A helical minibinder against a cytoplasmic protein from unclassified Chloroflexota

The starting design is a 63-residue helical minibinder that lays its first and third helices across the largely hydrophobic strands of its target, a cytoplasmic protein from unclassified Chloroflexota. All structures here are computed, and every change in binding is a prediction rather than a measurement.

Target sequence: MSLGVCTIQLRLPENHSLKDKRKVLKSVIARVRNKYNVAIAELDDQDLWQLATLGVACLSNDAQQVDKVLSKVVDFIAESRLDAEILDYHIEIMPFP

Starting binder: DVLEVLLEIAEKILEEFENGDKDSVKEKLKKNKKIILVALSVLYKQSGPEDREIIEKVMKKIQ

Predicted structure:
Amino acid sequence: MSLGVCTIQLRLPENHSLKDKRKVLKSVIARVRNKYNVAIAELDDQDLWQLATLGVACLSNDAQQVDKVLSKVVDFIAESRLDAEILDYHIEIMPFP
Amino acid sequence: DVLEVLLEIAEKILEEFENGDKDSVKEKLKKNKKIILVALSVLYKQSGPEDREIIEKVMKKIQ
């Protein structure tokens, strides 16, 4: 089995409040969870309303499948026309156990 | 369900530290500390108080 994680740094340029940030992030998280077999959450409790970090976790018996799924999640967020811009992301995969 | 599997992984790691082959677990965790901490952080954010206690114990042992 392989475990993969992705950290995604987002800019939320249209957000002017913590409420707006939570609304955008809930939408992104819900859409990703509905389409992909992954775990996803906001990792940082930052005071900056225009910045967020998402963590994504994926498990499969095939490491190439893990990489493919995580890459598709990144592309999905990038193409989603939500008020969120990807600044950077990092994918890391390990065998587990 | 990825979250259920992640919680099972966290529980297995904790059990191996308490009852099992600590050297094998430590080597694997040291090599992959960052990946495991990200996965546990995602699990933590989606977990209730009881499961969070388990996750925190594992994260402390990984440090």
């Amino acid at each position: 089995m392989s475990l993969g994680v992705c950290t995604i740094q987002l800019r939320l340029p249209e957000n002017h409040s913590l409420k707006d940030k939570r609304k955008v992030l809930k939408s992104v998280i819900a859409r990703v969870r509905n389409k992909y077999n992954v775990a996803i959450a906001e990792l940082d409790d930052q005071d900056l309303w225009q910045l967020a970090t998402l963590g994504v976790a994926c498990l499969s018996n095939d490491a190439q499948q893990v990489d493919k799924v995580l890459s598709k999640v990144v592309d999905f967020i990038a193409e989603s026309r939500l008020d969120a811009e990807i600044l950077d992301y990092h994918i890391e995969i390990m065998p587990f156990p | 369900d990825v979250l259920e599997v992640l919680l099972e992984i966290a529980e297995k790691i904790l059990e191996e530290f308490e009852n099992g082959d600590k050297d094998s677990v430590k080597e694997k965790l040291k090599k992959n500390k960052k990946i495991i901490l990200v996965a546990l952080s995602v699990l933590y954010k989606q977990s209730g108080p009881e499961d969070r206690e388990i996750i925190e114990k594992v994260m402390k042992k990984i440090q």

On binder helix 1, V2 and L3 lie against target residues in the stretch from N37 to A39, binder V5 and L6 cover target L59, and binder I9 meets target F96. Binder N32, in a loop, rests on target M94. Helix 3 then crosses the sheet, with binder I35, I36, V38, A39 and V42 providing nonpolar contact and binder K45 and Q46 adding polar interactions. Each round makes one or more swaps in the parent sequence, meaning the best design so far.

Round 1 makes the binder swap V38T, which is predicted to be harmless, though no improvement. The valine on helix 3 touches target V5 and T7, while threonine keeps only target V5. The two side chains have nearly the same branched shape, which probably explains why a hydroxyl is tolerated. The parent sequence stays as it is.

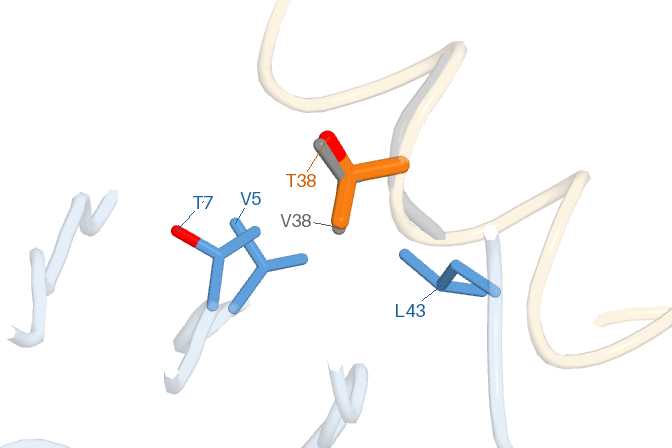
Binder V38T beside target V5, T7 and L43, with the old side chain in gray, the new one in orange and target residues in blue. Dashes in these pictures mark polar contacts in a single prediction; the discussion ignores those that don't recur across predictions.

In round 2, K45A on binder helix 3 performs about level with the parent sequence in silico and is not kept. Lysine lies along target A41 and L43 and forms a salt bridge with target D45, whereas alanine only grazes target A41 and E42. The salt bridge appears to contribute little, as is common for ion pairs that compete with water.

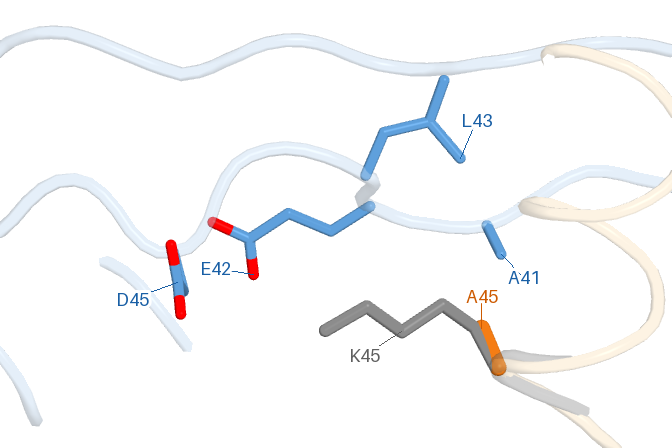
Binder K45A with target A41, E42, L43 and D45.

Round 3 tries N32L in the binder loop before helix 3, and the swap is predicted to be very harmful. Asparagine sits against target M94, but with leucine the binder cannot be placed reliably, leaving no new contacts to compare. Asparagine often supports turns through its backbone preferences and hydrogen bonds, so the loop may need it for shape.

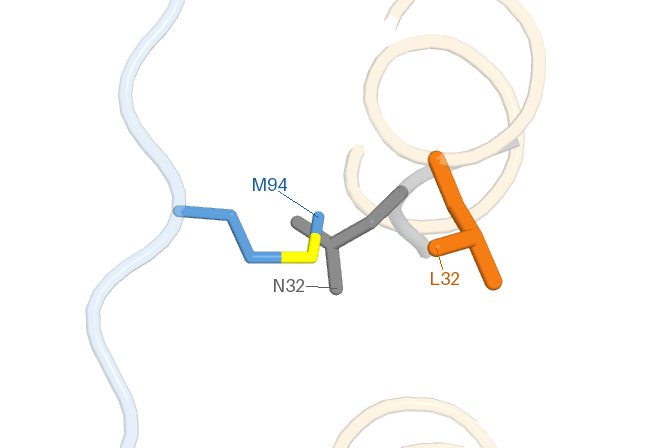
Binder N32L next to target M94.

K12T, on binder helix 1, outperforms the parent sequence in silico in round 4 and is carried forward. Neither lysine nor threonine touches the target consistently at this stage, and elsewhere binder Q46 loses its hydrogen bond to target R33. The contacts do not explain the gain.

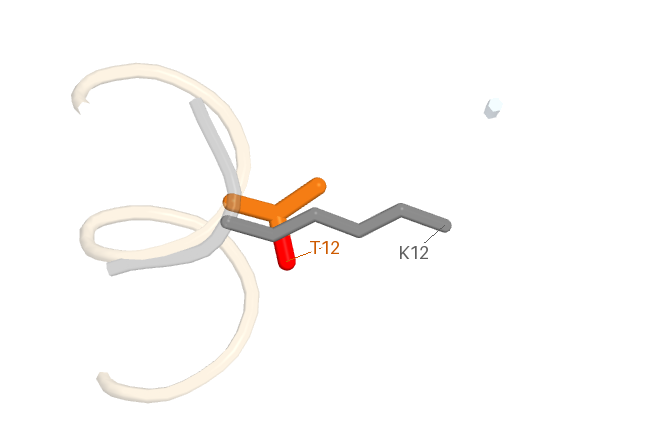
Binder K12T, with no target residue near enough to be drawn.

Round 5 introduces L3F on binder helix 1, and the variant underperforms in silico. Leucine rests on target A39, while phenylalanine finds no lasting partner. Binder V2 also loses target A39 and binder I35 loses target L3, although binder Q46 gains contact with target R33. The rigid ring may fit poorly where leucine sits, nudging the binder out of position.

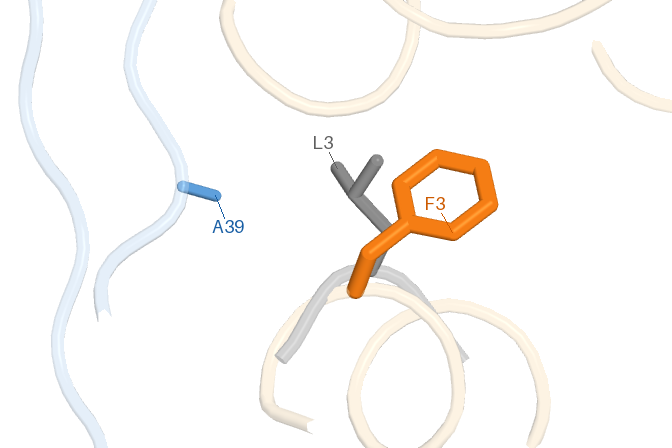
Binder L3F near target A39.

The swap in round 6, I9V on binder helix 1, is predicted to be strongly harmful. In the current parent sequence the isoleucine spans target L59 and F96, but valine, one carbon smaller, reaches only F96. The hydrogen bond from binder Q46 to target R33 returns without rescuing the design. A plausible reading is that valine leaves a hydrophobic space underfilled.

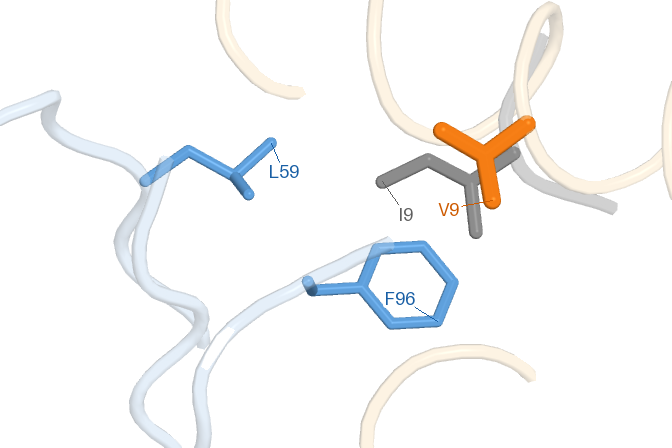
Binder I9V with target L59 and F96.

Round 7 combines I9Y/V38K, on binder helices 1 and 3, and underperforms by a wide margin in silico. The isoleucine contacts target L59 and F96 and the valine contacts target V5 and T7, but the variant has no dependable placement on the target. A bulky phenol or a charge pressed against the sheet could each be disruptive, and this round cannot separate them.

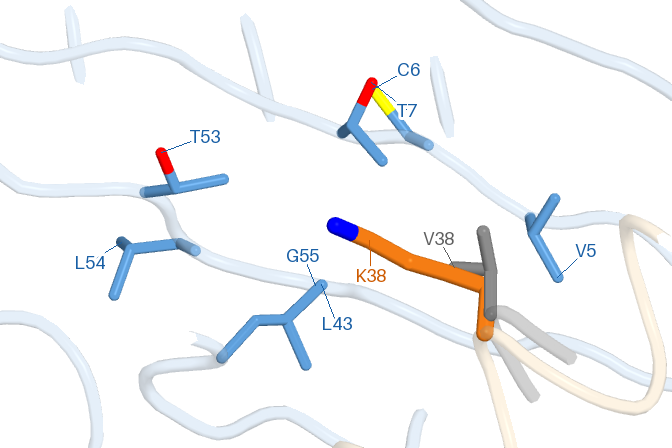
Binder V38K, with the variant laid onto the earlier design's pose, among target residues including V5, T7, L43 and G55.

Round 8 changes binder V38 alone, and V38F is predicted to be very harmful. Valine's fit against target V5 and T7 gives way to a complex whose arrangement is uncertain. Since threonine is tolerated here and phenylalanine is not, size seems to matter more than hydrophobicity, perhaps because the helix runs too close to the sheet to admit a ring.

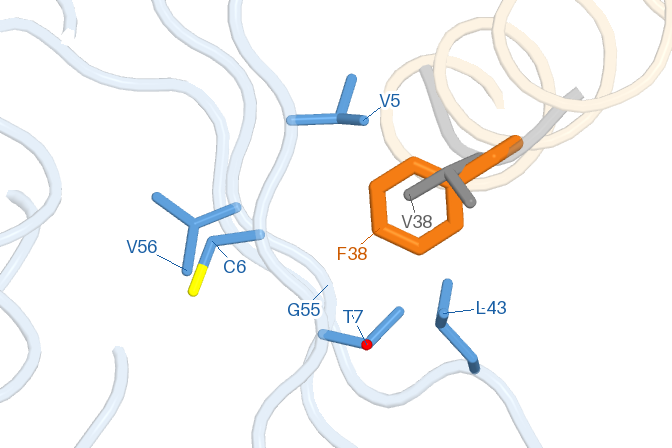
Binder V38F with target V5, C6, T7, L43, G55 and V56.

With V2N at the start of binder helix 1, round 9 underperforms severely in silico. Valine lies against target N37, V38 and A39. Asparagine keeps N37 and V38 and adds hydrogen bonds to N37, but gives up A39. Binder L3, L6 and I35 also lose target A39, L59 and L3, respectively, while binder Q46 picks up target R33 and A39. The new hydrogen bonds apparently cannot repay the lost nonpolar packing.

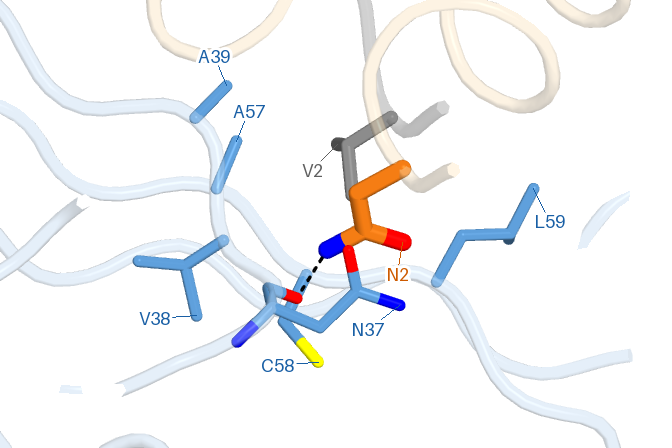
Binder V2N with target N37, V38, A39, A57, C58 and L59.

Round 10 places I36F on binder helix 3, a swap predicted to be harmful. Isoleucine touches only target M94, and the ring extends this to target L3 and F96. However, binder I9 loses target L59, binder I13 loses target F96, and the salt bridge from binder K45 breaks, although binder Q46 regains its hydrogen bond to target R33. The ring may win its contacts by crowding helix 1 away from the same patch.

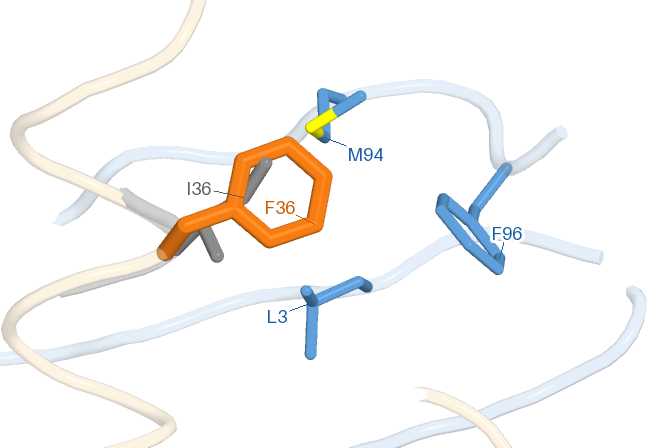
Binder I36F against target L3, M94 and F96.

In round 11, the binder helix 3 pair I35W/A39V greatly underperforms in silico. Tryptophan keeps the isoleucine's contacts with target V5, E92 and M94 but loses target L3. The new valine retains the alanine's contact with target L3 and adds target V5 and A57. Binder K45 and Q46 gain interactions, while binder L3, I9 and I36 lose target A39, L59 and M94, respectively. Added bulk beneath the helix probably disturbs its seating, though neither swap can be blamed alone.

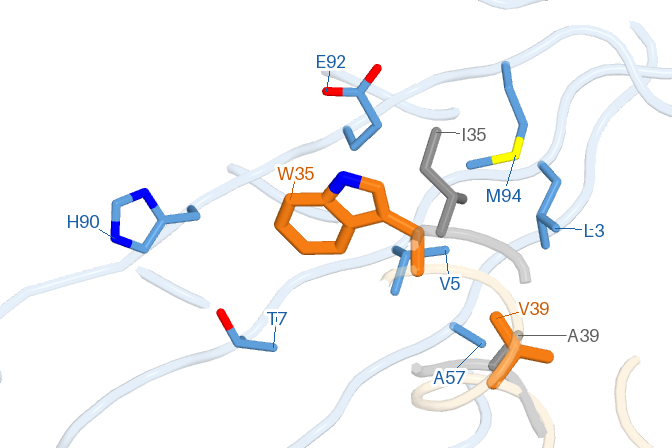
Binder I35W/A39V among target residues including L3, V5, A57, E92 and M94.

Round 12 returns to the binder loop with N32I, which is predicted to be highly harmful. In place of asparagine resting on target M94, there is no trustworthy bound arrangement. Leucine and isoleucine both fare badly despite the nonpolar methionine next door, which supports the inference that asparagine has a structural role.

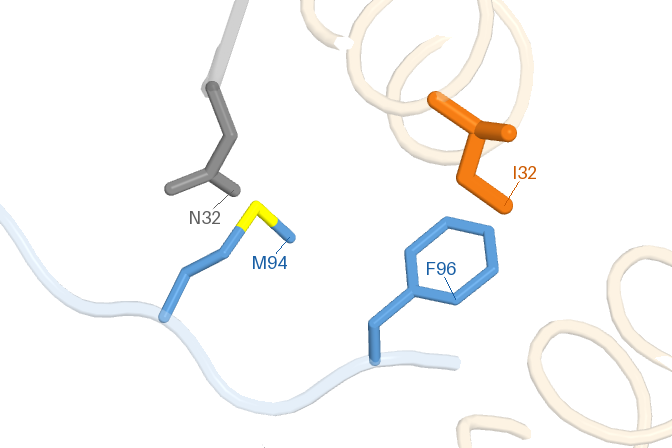
Binder N32I, with the variant laid onto the earlier design's pose, near target M94 and F96.

Round 13 pairs L29F/I35V, on binder helices 2 and 3, and outperforms the parent sequence in silico. Leucine only brushes target F96, whereas phenylalanine settles against it. The smaller valine preserves the isoleucine's contacts with target L3, V5, E92 and M94. Binder I9 trades target L59 for M1, binder Q46 recovers its hydrogen bond to target R33, and binder K28 loses its bond to the backbone of target P97. Aromatic packing is an attractive explanation, but neither swap is tested alone. Both join K12T in the parent sequence.

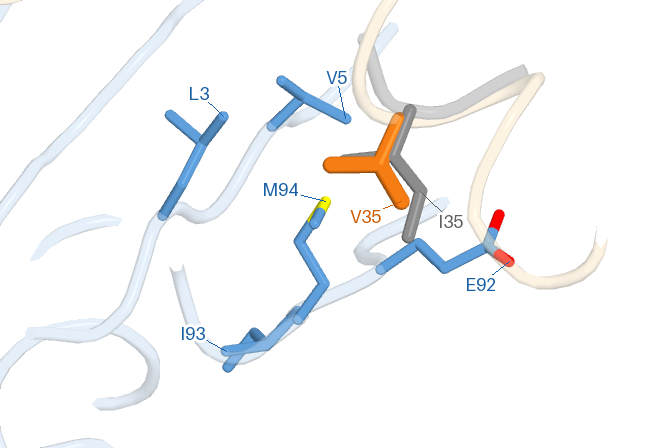
Binder I35V with target L3, V5, E92, I93 and M94.

V42I on binder helix 3, in round 14, is predicted to be harmless but brings no advantage, so it is not adopted. Isoleucine keeps the valine's contacts with target A39, I40 and G55 and reaches target V56 and A57 too, while binder Q46 loses target A41. There seems to be room for another carbon, with gains and losses roughly balancing.

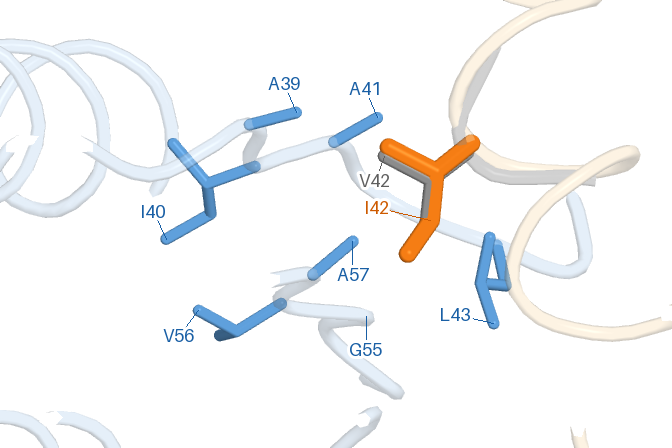
Binder V42I among target residues including A39, I40, G55, V56 and A57.

Round 15 repeats binder V38T in the new parent sequence, and the predicted effect is again neutral. As before, contact with target V5 survives and contact with target T7 lapses, consistent with a site that selects mainly for shape. Valine remains in place.

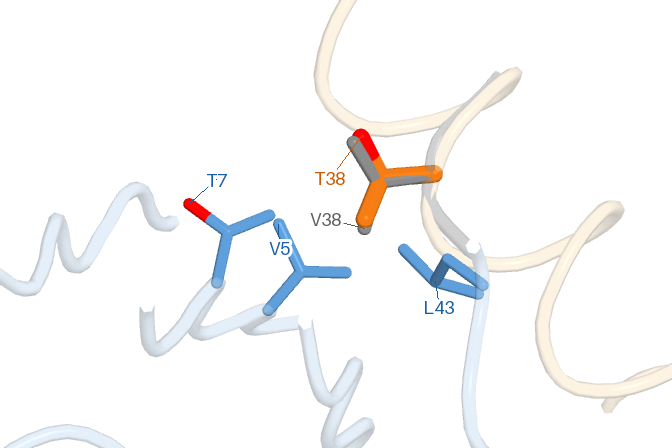
Binder V38T with target V5, T7 and L43.

Round 16 makes I13N on binder helix 1 and underperforms heavily in silico. Isoleucine presses against target F96, which asparagine scarcely reaches. At the start of the helix, binder V2 loses target V38 and A39, and binder L3 also loses target A39. A polar amide is a poor substitute beside the ring, and weakening this contact may shift the whole helix.

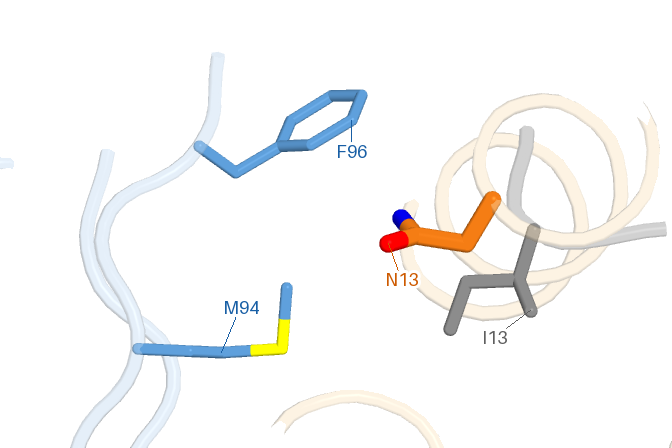
Binder I13N, with the old binder laid onto the new pose, near target M94 and F96.

In round 17, L7I/I9M on binder helix 1 is predicted to be harmful. Position 7 has no consistent contact with the target before or after. At position 9, isoleucine touches target M1 and F96, while methionine touches target L3, L59 and F96. Binder V2 gains a backbone hydrogen bond to target N37 and binder Q46 gains packing, but binder V2 and L3 lose target A39, and binder V5 loses target M1. Either methionine's length and flexibility or the altered branching at position 7 could unsettle the helix.

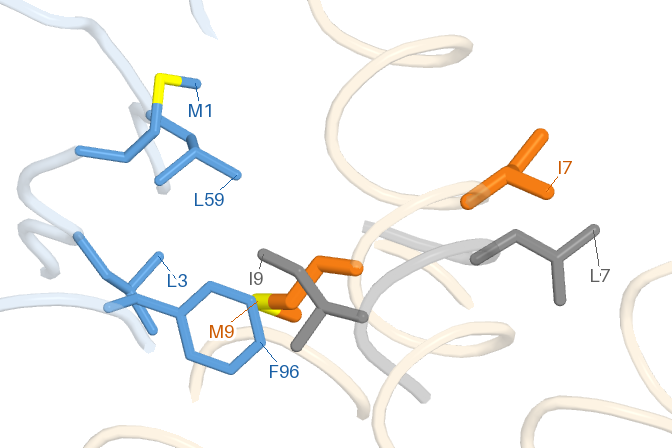
Binder L7I/I9M with target M1, L3, L59 and F96.

The best design overall is the parent sequence from round 13, carrying K12T/L29F/I35V. It far outperforms the starting design in silico, and its interface is predicted with confidence.

Final binder: DVLEVLLEIAETILEEFENGDKDSVKEKFKKNKKVILVALSVLYKQSGPEDREIIEKVMKKIQ

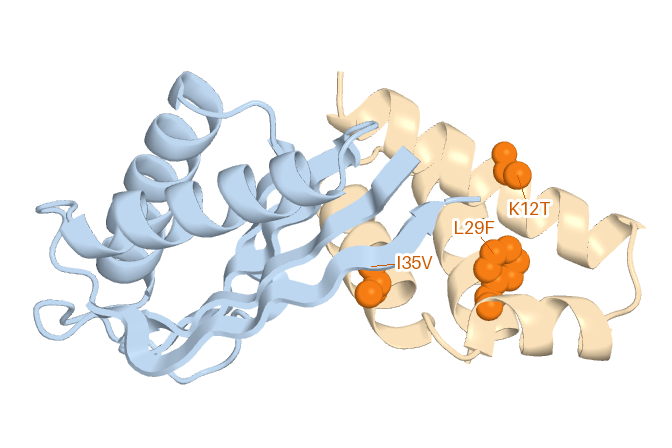
The final complex, with the target in pale blue, the binder in pale orange and the side chains changed by K12T/L29F/I35V as orange spheres.

Against this target, the predictions favor closely fitted nonpolar packing across the sheet. Target F96 is a focal point, surrounded in the final design by binder I9, T12, I13 and F29. Isoleucine is preferred among the residues tried at binder positions 9 and 13, threonine improves on lysine at 12, and phenylalanine at 29 is favored together with valine at 35. Binder positions 2 and 3 do best with aliphatic side chains on target A39, and loop position 32 with asparagine beside target M94. Along binder helix 3, the favored face is compact: valine at 35, valine or threonine at 38, alanine at 39, isoleucine at 36, and valine or isoleucine at 42.

The predictions disfavor phenylalanine at binder positions 3, 36 and 38, enlarging 35 and 39 together, shortening 9, asparagine at 2 or 13, and branched hydrophobic residues at 32. Polar contacts appear less decisive, since the salt bridge to target D45 is dispensable and the hydrogen bond to target R33 turns up in both better and worse designs. Extra contacts at one position are a poor bargain when they cost packing elsewhere along the helices.